User: The target is Immunity protein 22 from Bacillota, or possibly one domain of it.

Target sequence: MKTYYVWIGTFEECDFEEYWDNETYENETELWKKGQRAKPGEDLKCGFCKEMGLEEFDKKDFWFSVRTSLCNTRELAKDYIADLDEFERKCKEKGILEGNVIWGVSVDDFPDLEPEACGSMAYVGEVEC

Starting minibinder, 79 residues: SEEKAERLLEIAEILYRKFGIRIKLNPETGDIERSLARPGEEPIMDFSEIIKDPEYKKLMKELKEIFKEYVKELKEENQ

Predicted starting complex, target first:
Amino acid sequence: MKTYYVWIGTFEECDFEEYWDNETYENETELWKKGQRAKPGEDLKCGFCKEMGLEEFDKKDFWFSVRTSLCNTRELAKDYIADLDEFERKCKEKGILEGNVIWGVSVDDFPDLEPEACGSMAYVGEVEC
Amino acid sequence: SEEKAERLLEIAEILYRKFGIRIKLNPETGDIERSLARPGEEPIMDFSEIIKDPEYKKLMKELKEIFKEYVKELKEENQ
Repeated sequence: MKTYYVWIGTFEECDFEEYWDNETYENETELWKKGQRAKPGEDLKCGFCKEMGLEEFDKKDFWFSVRTSLCNTRELAKDYIADLDEFERKCKEKGILEGNVIWGVSVDDFPDLEPEACGSMAYVGEVEC
Repeated sequence: SEEKAERLLEIAEILYRKFGIRIKLNPETGDIERSLARPGEEPIMDFSEIIKDPEYKKLMKELKEIFKEYVKELKEENQ
């Protein structure tokens, strides 16, 4: 059982994919490391990496689920969260009632993350999965 | 139809095998759930690479189209 920072969001499909797309920043970073290009600017980062101050998070312990329909927080979390009653209480305390995306990032992999800095998704809390 | 259901399963299998994307379909609501990894699993591909793959894009478009028709058929059978 591991602890994750968990967010819930509402995205149109294309916006979600753009939010996560860090490829341009990573490609320019590789060219910079080879001495072929200038250091890439922060504006090339994906939305999540920009908001969190990260260089990358691919190949880390994270997971997500995205749906084509909005659903309540319990339904969105049911296959991921160990204690759904507690999770739903945390969501209600923060006024988070529904979404179509749930997203988890390992606390062990990112111990210094500031999860509330994410302006694009609603941060629920540190949750056991 | 049985043909649509078989194609949906085939597409879901390809998405999982090639990209690690799990698909869950809800015929009652028309919802499509797409997920990458489970807690404690490391994704086998970067999602930024997956979303740009032309095969992924084609399969997702086909899945959405077929599933919409499949749900419509099931609702008409239950009238």

What is the site like?

Advisor: It combines an exposed strand, aromatic side chains and an acidic helix. The binder's second strand pairs with target Val66 and Thr68, the following loop lies near target Trp63 and Tyr80, and its second helix meets target Glu17 and Trp20. All structures and effects on binding here are computed, so they are plausible estimates rather than measurements.

User: Does R34V/A37L/E41K sacrifice binding strength?

Advisor: Yes, predicted strength falls sharply. On the binder's strand, Arg34 forms salt bridges with target Glu13 and Glu17 and rests against Val66; valine keeps only the backbone pairing. In the binder's loop, Leu37 loses alanine's contact with target Trp63, and Lys41 finds no steady partner. Valine may be too small here, though its effect is not isolated.

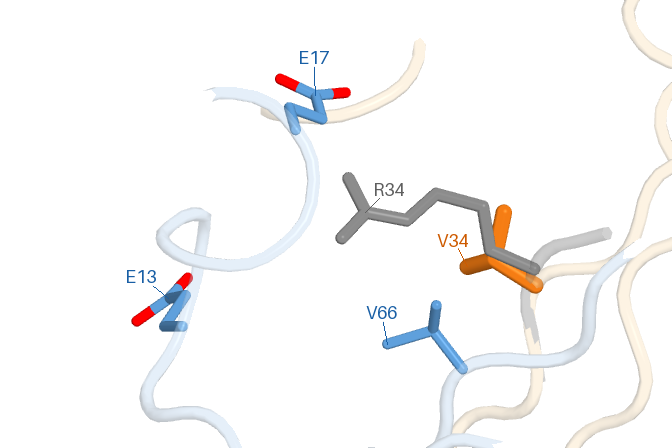
R34V near target Glu13, Glu17 and Val66, with the old side chain gray, the new one orange and target residues blue. Only one of the repeated predictions is pictured each time, with dashes for its possible hydrogen bonds; a bond that most other predictions lack is treated as absent in the text.

User: Categorise R34V/K64Q: affinity-enhancing, affinity-reducing or affinity-neutral.

Advisor: Strongly affinity-reducing, as modelled. Binder Val34 again keeps only backbone pairing, while K64Q, in the third helix, removes another salt bridge to target Glu13. The likely problem is that nothing replaces the lost contacts.

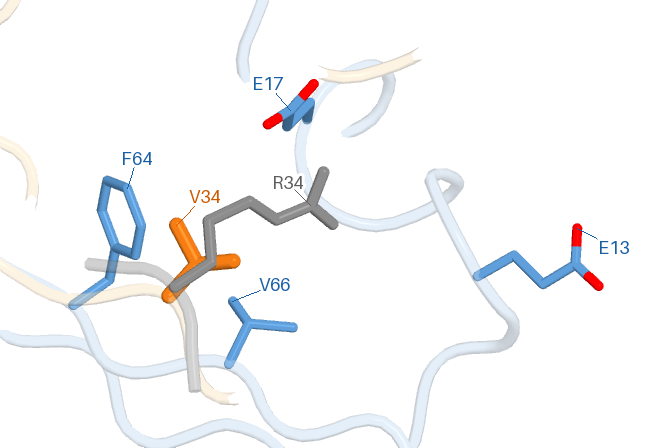
R34V beside target Glu13, Glu17, Phe64 and Val66.

User: Does D31Y/R34Y leave binding intact?

Advisor: No, it greatly impairs predicted binding. On the binder's strand, Asp31 forms a salt bridge with target Arg67 and hydrogen bonds with Thr68 and Ser69; tyrosine merely leans on Ser69. Binder Tyr34 trades arginine's salt bridges for contact with target Phe64. Losing the aspartate's polar network is probably costly.

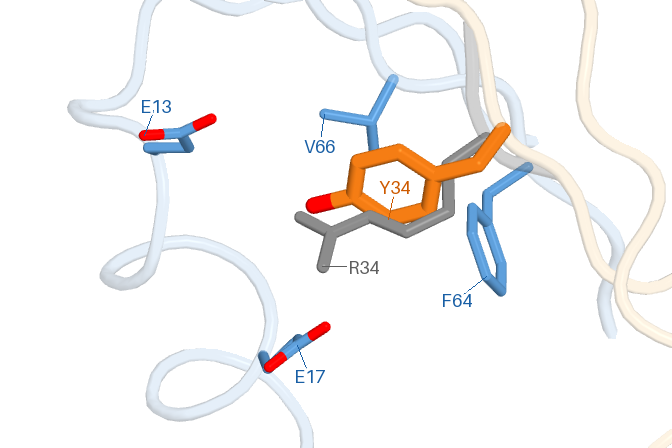
R34Y beside target Glu13, Glu17, Phe64 and Val66.

User: Rate D31Y/F47Y/K52N: helps, hurts or neutral?

Advisor: It hurts badly in the prediction. Besides Asp31, it replaces two residues in the binder's second helix: Phe47, nestled against target Phe16, Trp20 and Phe64, and Lys52, paired with target Asp21 and Glu23. The mutant cannot be placed reliably on the target, so its contacts offer no explanation.

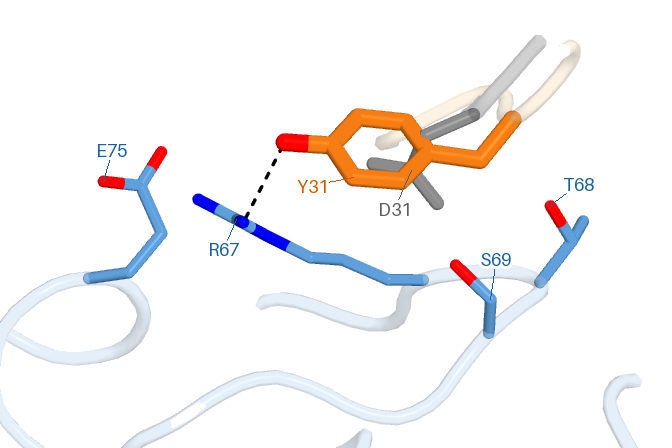
D31Y near target Arg67, Thr68 and Ser69.

User: What does R34Y/D46P do to affinity for the target?

Advisor: It raises predicted affinity, and this mutant replaces the starting design as the running best. Binder Tyr34 lies against target Phe64 and Val66, where its ring may compensate for arginine's lost salt bridges as valine cannot. In the binder's loop, Asp46 sits near the like charges of target Glu26 and Asp58, whereas proline makes no lasting contact. Neither mutation can take sole credit.

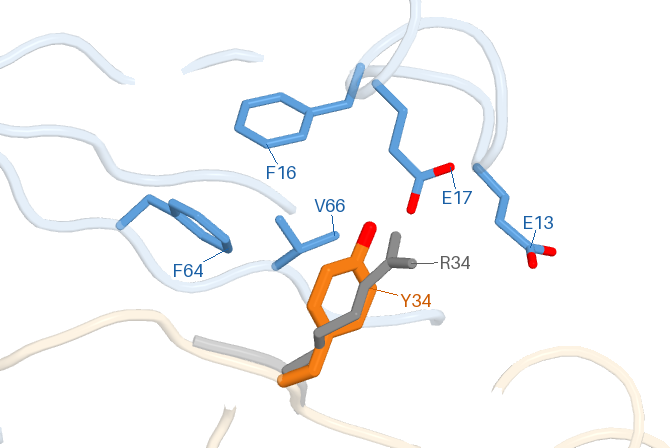
R34Y among target Glu13, Phe16, Glu17, Phe64 and Val66.

User: Does S35W/P39I/E42D help or hurt?

Advisor: It is predicted to hurt greatly. Binder Pro39, in the loop, fits among target Tyr4, Trp63, Tyr80 and Cys129; isoleucine reaches only Tyr80 and Cys129. Binder Trp35 adds contact with target Tyr80, but its neighbour Leu36 loses backbone pairing with target Phe64. Binder position 42 stays unengaged. The bulkier residues may distort the fit.

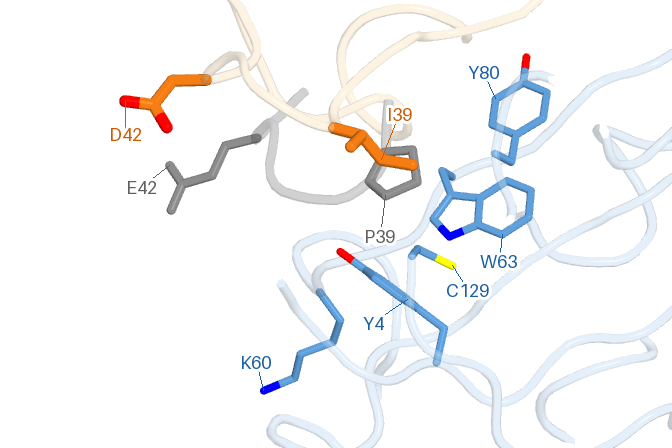
P39I/E42D with target Tyr4, Lys60, Trp63, Tyr80 and Cys129.

User: Does A37P/E42D/K52N sacrifice binding strength?

Advisor: No, computed strength is about the same, and the running best stands. Binder Asn52 replaces lysine's salt bridge to target Asp21 with hydrogen bonds to Asp21 and Glu23, plausibly a fair exchange. Binder Pro37 and Asp42 only graze the target.

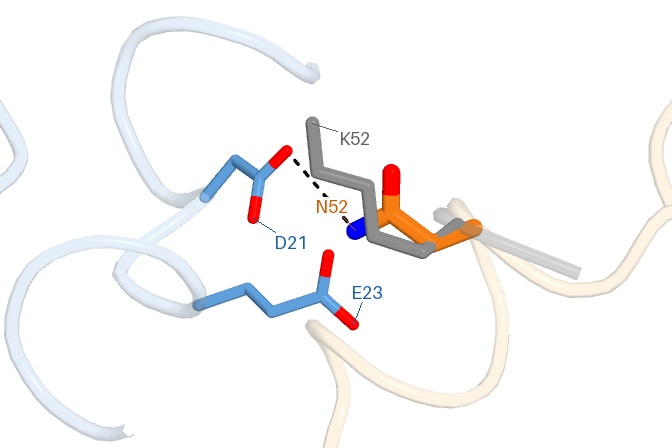
K52N beside target Asp21 and Glu23.

User: How would you categorise P39V/I51M for affinity?

Advisor: Strongly affinity-reducing, by prediction. Binder Val39 keeps target Trp63 and Tyr80 but loses Tyr4 and Cys129. In the binder's second helix, Met51 keeps target Glu17 but loses Asp21. Proline's compact, rigid ring may suit the aromatic cluster better than a branched side chain, although methionine could share the blame.

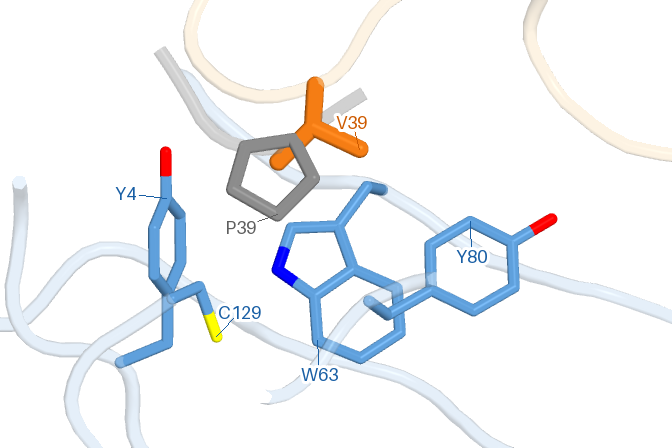
P39V among target Tyr4, Trp63, Tyr80 and Cys129.

User: Does I32N/E42Y leave binding intact?

Advisor: No, it impairs modelled binding. Binder Asn32 retains the backbone bonds to target Thr68 and adds packing there, and binder Tyr42 gains contact with target Asp61. Binder Asp31 stops pressing against target Ser69, but the contacts do not clearly explain the decline.

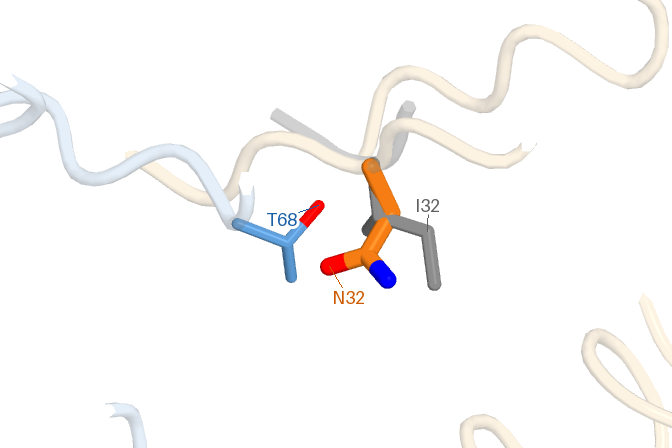
I32N beside target Thr68.

User: Rate E42K/F47Y/K75E: helps, hurts or neutral?

Advisor: Roughly neutral in the prediction, so none is carried forward. Binder Tyr47 meets target Phe16, Trp20 and Phe64 just as phenylalanine does, suggesting that either ring fits. Binder Lys42 only brushes target Lys59, and position 75, in the binder's third helix, has no steady partner before or after.

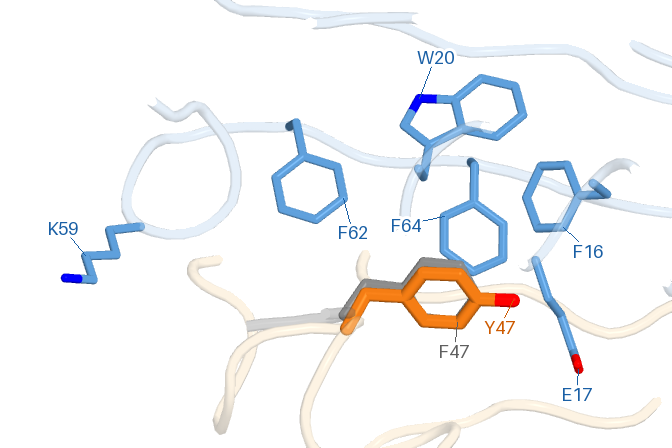
F47Y among target Phe16, Trp20, Phe62 and Phe64.

User: What does R38E/I51K/K52N do to affinity?

Advisor: It reduces expected affinity steeply. In the binder's loop, Arg38 hydrogen-bonds to the backbone of target Asp79 and lies against Tyr80; glutamate does neither, perhaps repelled by the aspartate. Binder Lys51 gains a salt bridge to target Asp21 but loses Glu17, while binder Asn52 loses its hold on target Asp21 and scarcely reaches Glu23.

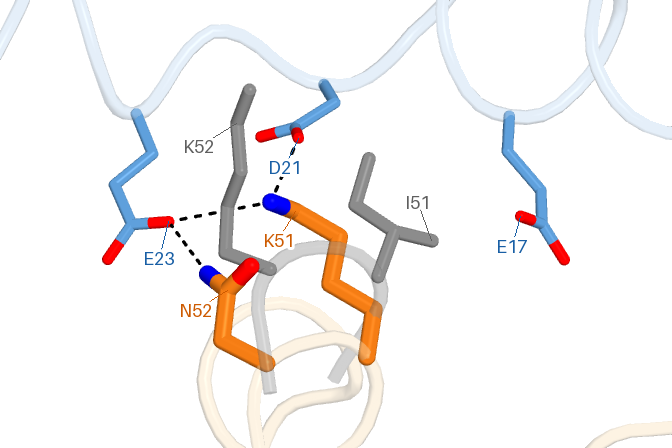
I51K/K52N beside target Glu17, Asp21 and Glu23.

User: Does I32R/E33I help or hurt?

Advisor: It hurts predicted binding. Binder Arg32 keeps the strand pairing and adds a salt bridge to target Glu13. However, binder Ile33 only rests on target Arg67, giving up glutamate's salt bridge to it and hydrogen bond to Ser65. Those losses may outweigh the gain, or position 32 may prefer isoleucine, which suits strands.

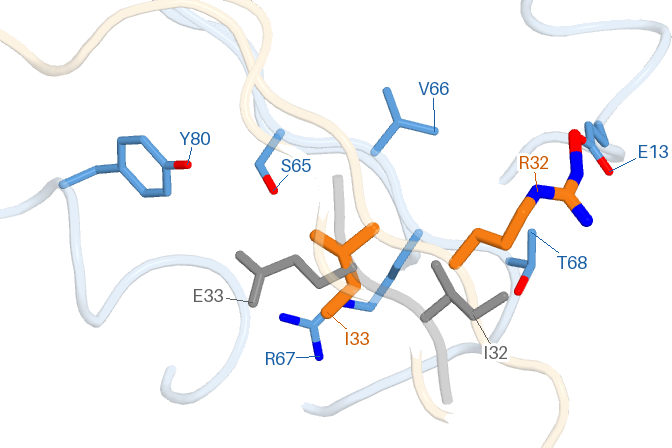
I32R/E33I with target Glu13, Ser65, Arg67 and Thr68.

User: Does K52Q/K64L sacrifice binding strength?

Advisor: No, predicted strength is essentially preserved, and the running best is unchanged. Binder Gln52 hydrogen-bonds to target Asp21 in place of a salt bridge, and binder Leu64 gives up the bridge to target Glu13. Neither lysine's charge appears essential.

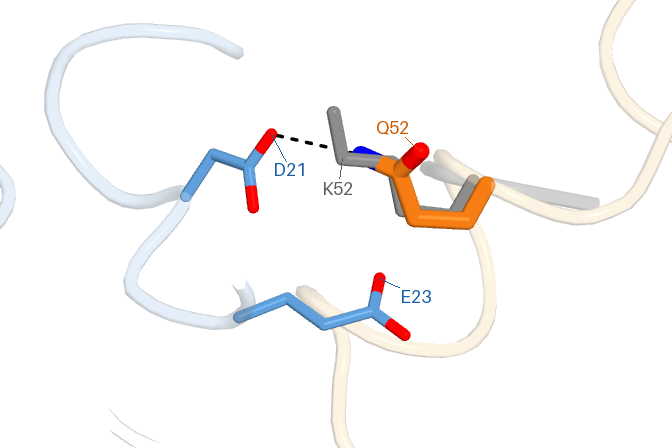
K52Q beside target Asp21 and Glu23.

User: Categorise D31Y/R38H: does it enhance affinity, reduce it or neither?

Advisor: It reduces computed affinity. Binder Tyr31 touches target Ser69 but lacks aspartate's salt bridge and hydrogen bonds. Binder His38 stays against target Tyr80 without arginine's bond to the Asp79 backbone. Packing alone seems a poor substitute for these polar contacts.

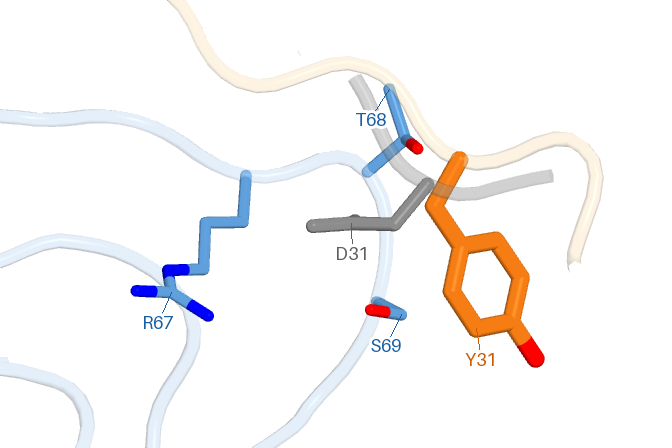
D31Y beside target Arg67, Thr68 and Ser69.

User: Does S1G/F47Y leave binding intact?

Advisor: Yes, and predicted binding improves, making this the running best. Binder Tyr47 keeps target Phe16, Trp20 and Phe64 and adds Phe62, while the binder's first residue remains unengaged. Broader aromatic packing may contribute, but F47Y also appears in a neutral mutant, so the credit is uncertain.

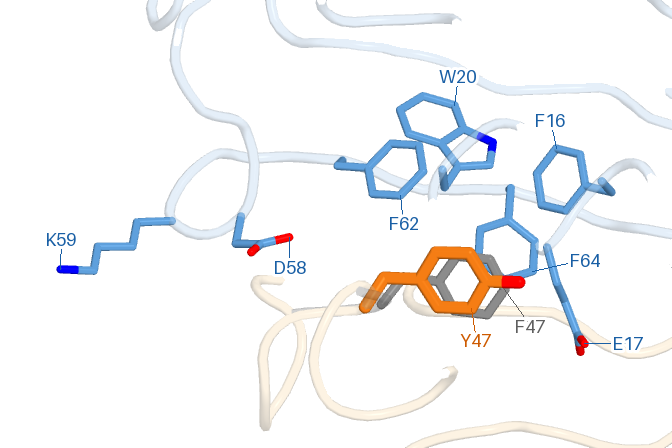
F47Y with target Phe16, Trp20, Phe62 and Phe64.

User: Rate L36G/P46D/K52N: helps, hurts or neutral?

Advisor: It helps, as modelled, and becomes the running best. Binder Gly36 gives up leucine's packing against target Phe62 and Phe64, along with the backbone pairing there. Restored binder Asp46 loses the contact proline makes with target Asp58 in the previous running best. Binder Asn52 exchanges a salt bridge, there to target Glu26, for hydrogen bonds with Asp21 and Glu23. Binder Asp31 also gains packing against target Arg67 and Ser69. A more flexible loop might let the strand settle, but the contacts do not fully explain the gain.

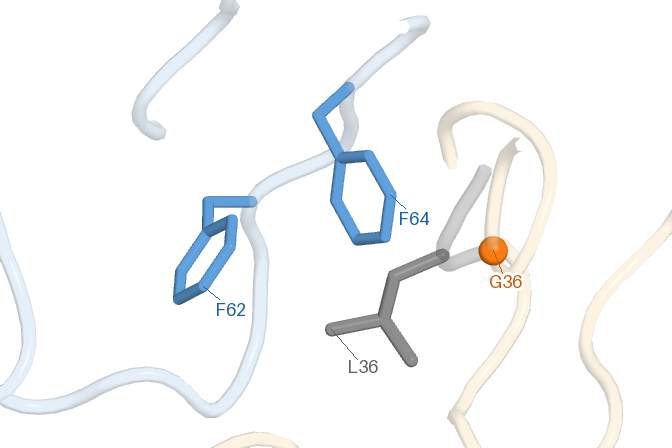
L36G beside target Phe62 and Phe64.

User: Which design is best overall?

Advisor: This last one, which is predicted to bind far better than the start and has a confidently modelled interface. It carries S1G/R34Y/L36G/F47Y/K52N.

Final sequence: GEEKAERLLEIAEILYRKFGIRIKLNPETGDIEYSGARPGEEPIMDYSEIINDPEYKKLMKELKEIFKEYVKELKEENQ

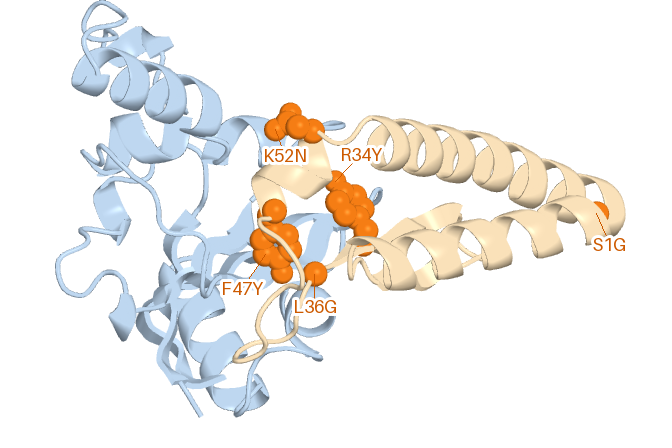
The final complex, with the target pale blue, the binder pale orange and side chains that differ from the start as orange spheres.

User: What does this target want from a binder?

Advisor: The predictions favor a binder strand paired with target Val66 and Thr68, with acidic side chains at binder positions 31 and 33 engaging target Arg67 and nearby hydroxyls. At binder position 34 they favor a large residue, such as tyrosine covering target Phe64 and Val66.

In the binder's loop, they favor Arg38 against target Tyr80 and Pro39 among target Tyr4, Trp63, Tyr80 and Cys129. In its second helix, they favor an aromatic ring at 47 against target Trp20, Phe62 and Phe64, isoleucine at 51, and a hydrogen-bond donor at 52, not necessarily charged, facing target Asp21 and Glu23.

Because the mutations come in groups, each preference is an inference. With that caution, the predictions argue against giving the binder tyrosine at 31, a nonpolar residue at 33, valine at 34, an acid at 38 or a branched side chain at 39.